Mutating a minibinder against a peanut cystatin domain-containing protein

The target is a cystatin domain-containing protein from Arachis hypogaea.

Target sequence: MATPSTEIIGGWNVIKDLSSPTVTEVAIFAIEKGSTDLKLERVLHGQSQVVSGFQYLLVLSATTGNESNKYLAIVLQPANKESELIFFAPYLI

Starting binder: MSRKLTLERLLKLVEKLEDVFEKYRTDHDPNPEDKERQDKVQKKLKEAIKNASEDDVEEIFLEIMAVVADFTKIKGRPVLNIIQEFLTQ

Every structure and binding effect described here is computed, not measured.

1. A69T with K73M is predicted to diminish binding, so the starting design remains the parent sequence, the best so far. Both sit on binder helix 3. T69 still touches target W12 and I74 but loses alanine's backbone hydrogen bond to target Q55, while M73 gives up lysine's contact with target V51. Either loss could be responsible.

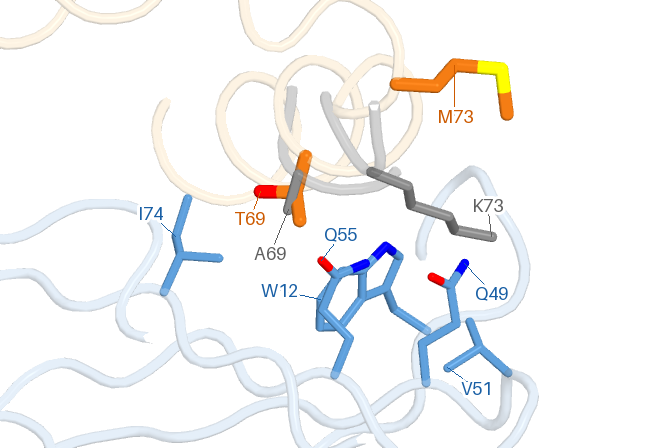
A69T and K73M near target W12, V51, Q55 and I74, with old side chains gray, new ones orange and target residues blue. Each close-up shows one of several predicted models, with close polar atoms joined by dashes; some don't hold up in repeat predictions, and the text doesn't count them.

2. E63R with Q84F is predicted to boost binding, and both enter the parent sequence. On helix 3, E63 only grazes target I8 and I9, whereas R63 forms a salt bridge with target E7. On helix 4, F84 keeps glutamine's contact with target F87 and adds target A89. Charge pairing and extra hydrophobic burial are both plausible contributors.

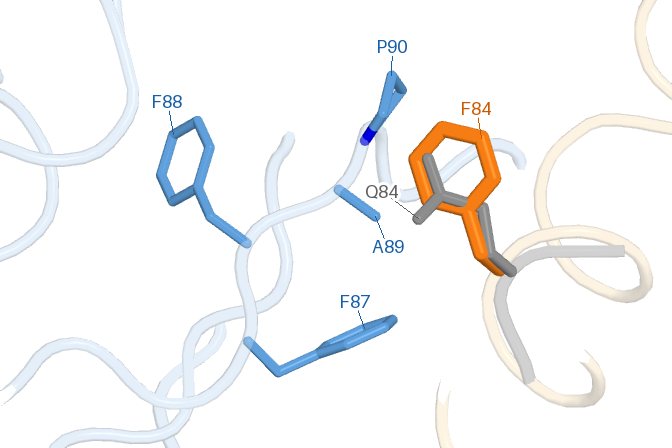
Q84F beside target F87, A89 and P90.

3. E58S with A69S, both on helix 3, is expected to hurt badly and is dropped. E58 lies against target Y91 and hydrogen-bonds to it, but the shorter serine hardly reaches it. S69 retains target W12 while losing target I74 and the bond to Q55, perhaps because a hydroxyl suits that largely nonpolar spot poorly.

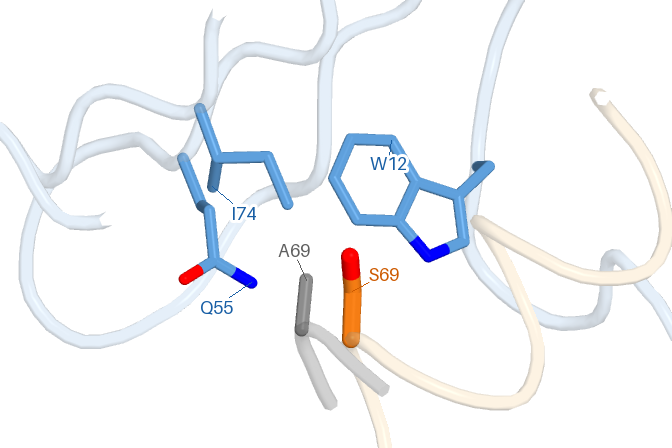
A69S among target W12, Q55 and I74.

4. L62G with L87F is predicted to diminish binding sharply, and neither is kept. In the parent sequence, L62 on helix 3 rests on target H45 and Y91, and L87 on helix 4 meets target L72, F87 and I93. The variant cannot be placed reliably, so its contacts are unknown. Glycine removes a hydrophobic side chain and may also loosen the helix.

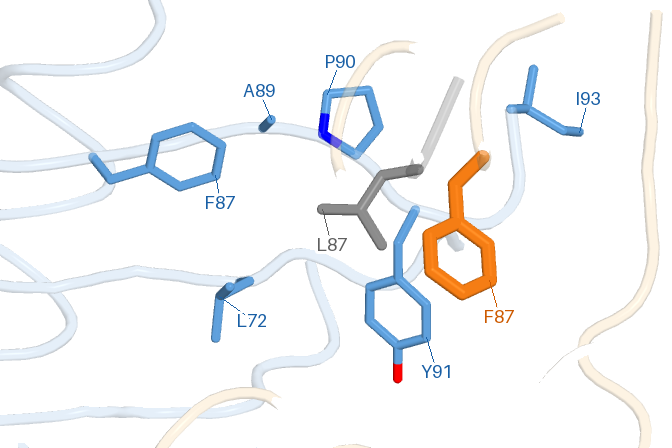
Binder L87F near target L72, F87, Y91 and I93.

5. L45F with F84S is expected to hurt, leaving the parent sequence unchanged. On helix 2, L45 brushes target I9, but phenylalanine finds no lasting partner. S84 gives up nearly all the packing on target F87 and A89, and helix 3 loses contacts with target L57 and L72. This fits a useful ring at binder position 84 without isolating its effect.

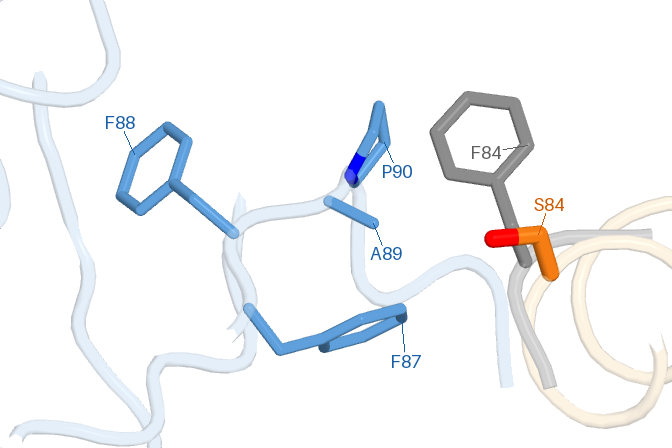
F84S beside target F87, A89 and P90.

6. The pair L62A and V67I is predicted to diminish binding greatly and is discarded. No dependable model of the complex emerges. On helix 3, V67 only skims target I9, while L62 covers target H45 and Y91. Shortening that leucine is the likelier cause, since trial 4 also removes it.

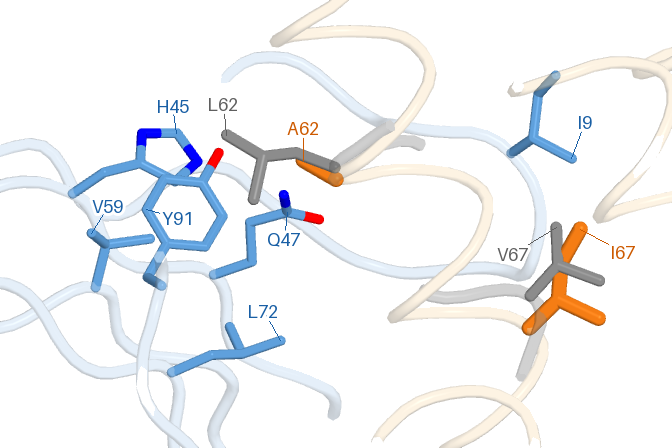
L62A and V67I near target I9, H45, V59 and Y91.

7. F61Y with A66R is expected to hurt and is not carried forward. On helix 3, R66 still touches target W12 and gains target I8 and a hydrogen bond to Q47, but loses alanine's backbone bond to W12. Y61 keeps target L72 and Y91 and lets go of I93. Binder L62 and M65 also lose packing, suggesting that the added bulk unseats the helix.

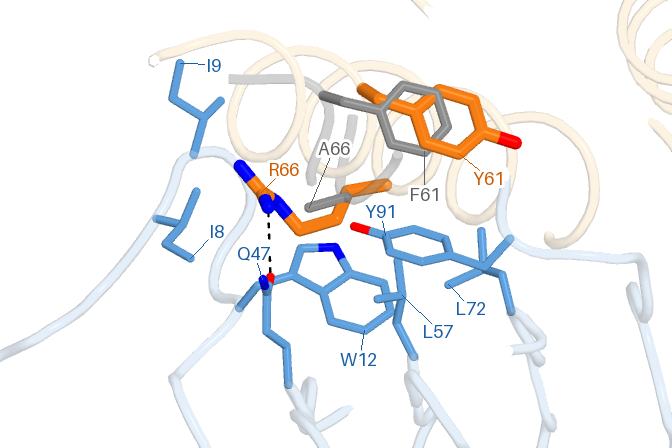
A66R and F61Y near target W12, Q47, L72 and Y91.

8. A66V with I74L leaves predicted binding about the same, so the parent sequence stands. V66 stays against target W12 without the backbone hydrogen bond, and new contacts elsewhere with target I8 and I9 may compensate. Binder position 74, on helix 3, has no consistent target contact with either side chain.

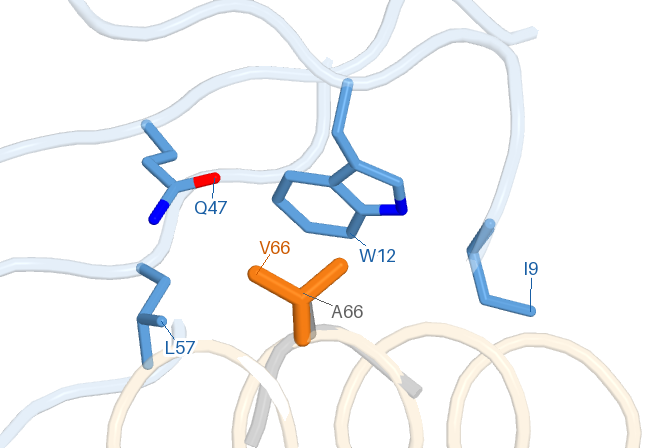
A66V near target I9, W12, Q47 and L57.

9. Together, E58M and A66M are predicted to diminish binding, and both are dropped. M58 touches target Y91 and I93 but cannot reproduce glutamate's hydrogen bond to the tyrosine. M66 adds target Q47 but loses the backbone bond to target W12. The extra packing apparently does not repay these losses.

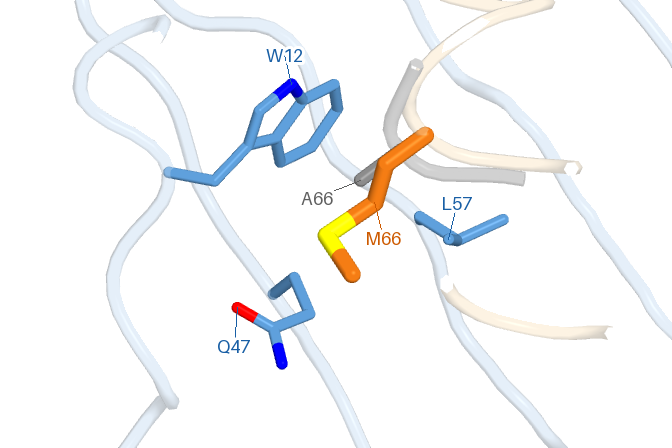
A66M beside target W12, Q47 and L57.

10. E58A with D70Y is expected to hurt severely and is rejected. These mutations remove the helix 3 carboxylates that hydrogen-bond to target Y91 and Q49, respectively. Losing both bonds is a reasonable explanation, although the variant's placement is too uncertain to say what the new side chains do.

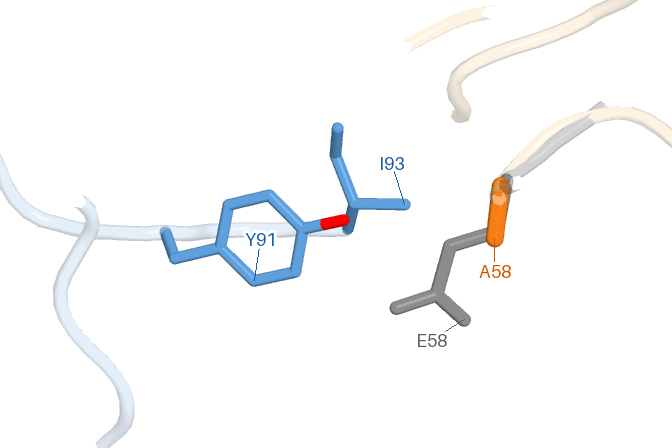
E58A near target Y91 and I93, with the variant overlaid on the parent sequence's pose.

11. S2T with K44R is expected to make little difference, and neither is adopted. In the binder's opening loop, T2 touches target L92 more lightly than serine does. On helix 2, R44 loses lysine's faint contact with target E7. Both are conservative changes at what seems to be a tolerant rim.

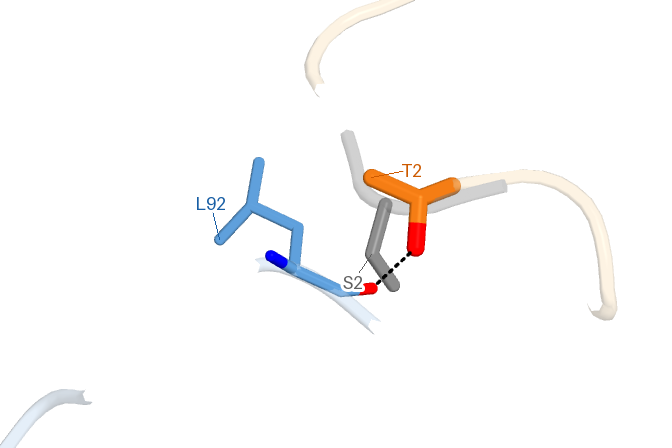
S2T beside target L92.

12. E58N with D70E is predicted to diminish binding steeply, so the parent sequence stays. There is no trustworthy pose to inspect. Asparagine is shorter than glutamate and neutral, while E70 keeps its charge but adds a methylene. The bonds to target Y91 and Q49 may therefore need a particular reach as well as polarity.

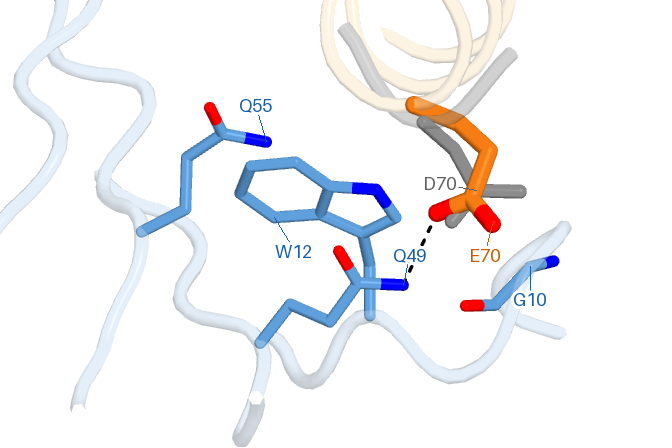
D70E near target G10, W12, Q49 and Q55.

13. R3Y with L87I is expected to hurt and is set aside. In the opening loop, Y3 just reaches target L92, where arginine has no regular contact. Binder I87 loses target L72 and F87 and only grazes I93, suggesting that leucine's shape matters. New hydrogen bonds to the target backbone at E7, I8 and W12 come alongside lost helix 3 packing.

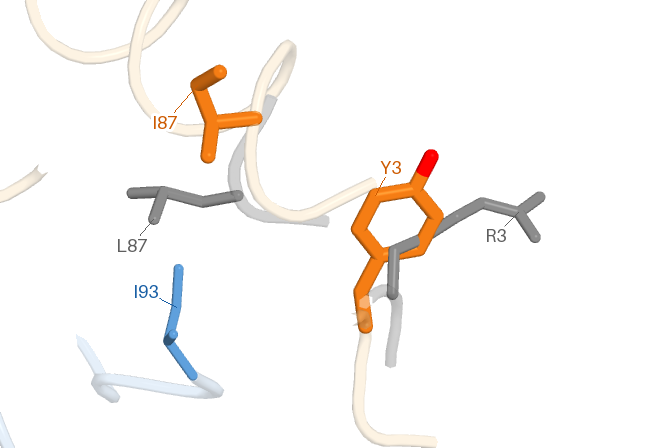
L87I and R3Y with target I93, the old binder overlaid on the new pose.

14. With L5I and I83V, predicted binding is essentially unchanged, and the parent sequence is retained. Loop residue I5 touches target I93 as leucine does, and V83 on helix 4 preserves isoleucine's contact with target F87. These sites appear to accept similar aliphatic side chains.

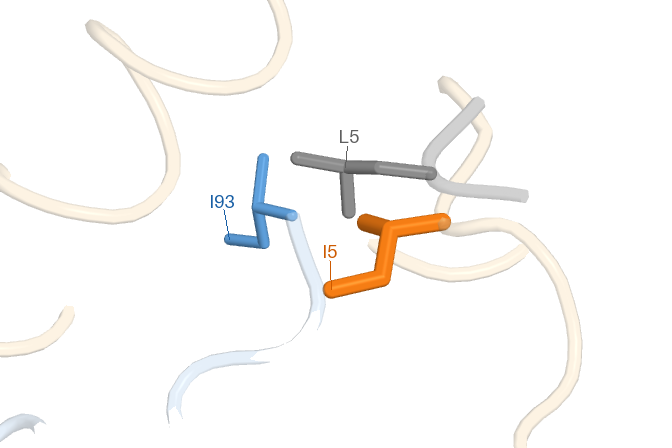
L5I beside target I93.

15. D70K with I74D is predicted to diminish binding, and neither is kept. Reversing the charge at binder position 70 trades the hydrogen bond to target Q49 for a glancing contact with target G10. Binder D74, like the isoleucine it replaces, has no steady partner, making the lost bond the more evident explanation.

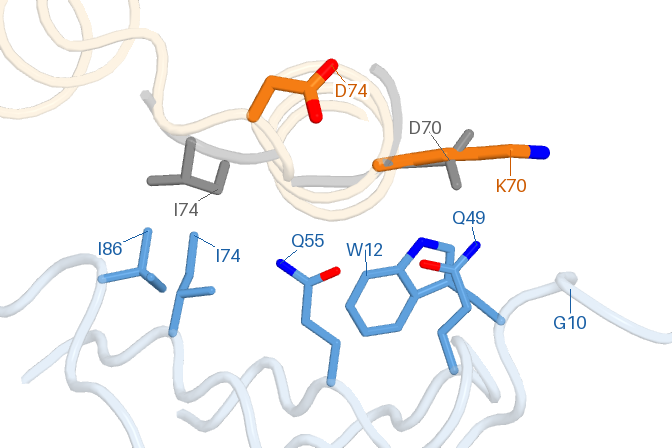
D70K and I74D near target G10, W12, Q49 and I86.

16. A66S with T88V is expected to be roughly neutral, so neither joins the parent sequence. S66 preserves both alanine's packing on target W12 and the backbone hydrogen bond, presumably because it is nearly as small. On helix 4, V88 exchanges threonine's contact with target P90 for a marginal one with target L92.

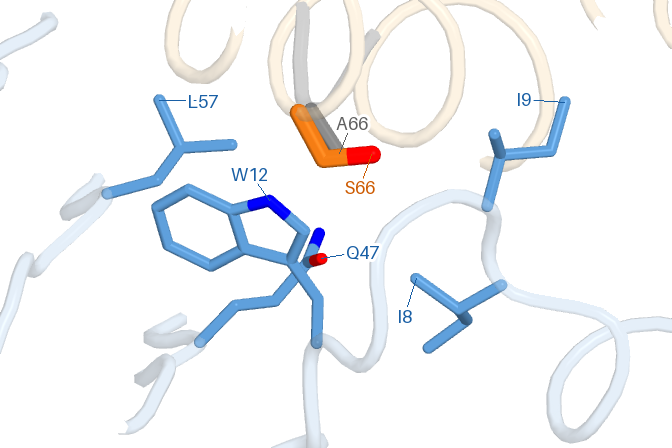
A66S near target I9, W12 and Q47.

17. D56N with A66S is expected to help, and this variant becomes the parent sequence. S66 again preserves the contacts with target W12, while binder loop position 56 stays clear of the target before and after. Binder K44, F84 and L87 gain target G10, P90 and Y91, respectively, though A69 loses its bond to target Q55. Trial 16 hints that D56N matters, but T88V could have masked a benefit from serine. The mutated residues' own contacts do not explain the gain.

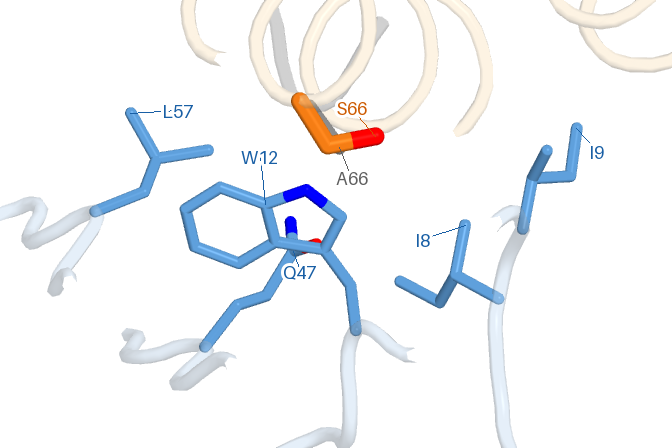
A66S among target I8, W12, Q47 and L57.

18. A48Q with L87F is predicted to diminish binding greatly and is discarded. On helix 2, Q48 brushes target I9, which alanine does not. Binder F87 keeps leucine's partners and adds target P90, yet binder F61 loses target L72, M65 loses target L57, and R77 loses its salt bridge with target E84. The ring may wedge the interface apart, which would also fit trial 4.

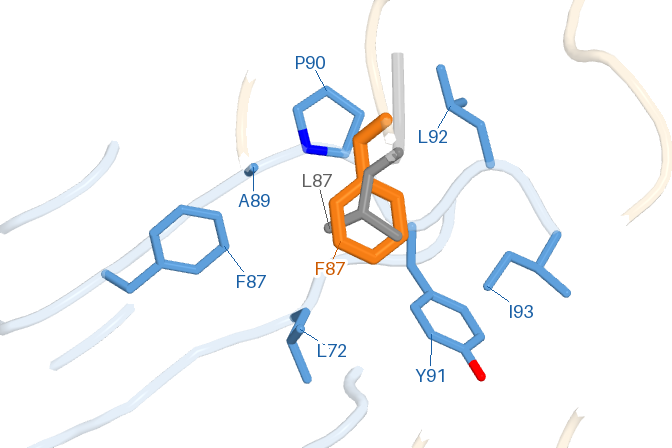
Binder L87F near target L72, F87, P90, Y91 and I93.

The best design overall comes from trial 17 and carries D56N, E63R, A66S and Q84F.

Final sequence: MSRKLTLERLLKLVEKLEDVFEKYRTDHDPNPEDKERQDKVQKKLKEAIKNASEDNVEEIFLRIMSVVADFTKIKGRPVLNIIFEFLTQ

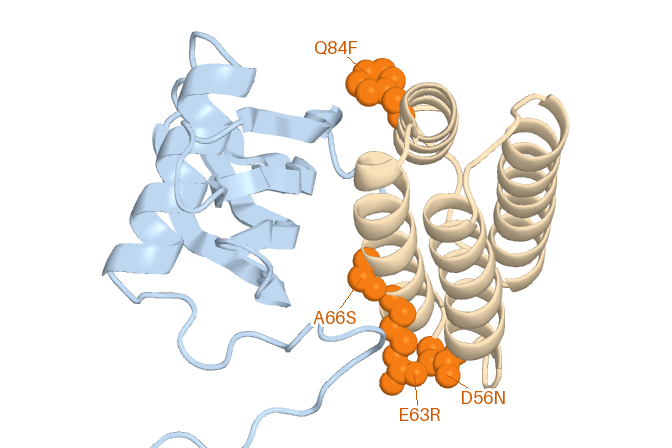
The final complex, with the target pale blue, the binder pale orange and side chains that differ from the start as orange spheres.

The predictions favor a binder that lays helices 3 and 4 across the target's strands. On helix 3, hydrophobic F61, L62 and M65 cover target H45, L57, L72 and Y91. Small residues fit beside target W12: serine or alanine at binder position 66, where valine is tolerated, and alanine at 69. Binder E58 and D70 supply hydrogen bonds to target Y91 and Q49. Binder R63 is retained, although it ends up against target I8 without its earlier salt bridge.

On helix 4, the favored residues are phenylalanine at 84 over target F87, A89 and P90, leucine at 87, aliphatic side chains at 80 and 83, and R77 opposite target E84.

Because the mutations come in pairs, individual preferences remain inferences. The predictions argue against replacing binder E58 or D70, shrinking L62 or F84, putting a hydroxyl at 69 or a long side chain at 66, and reshaping L87. An added contact seems to be worth little here if it costs the packing already in place.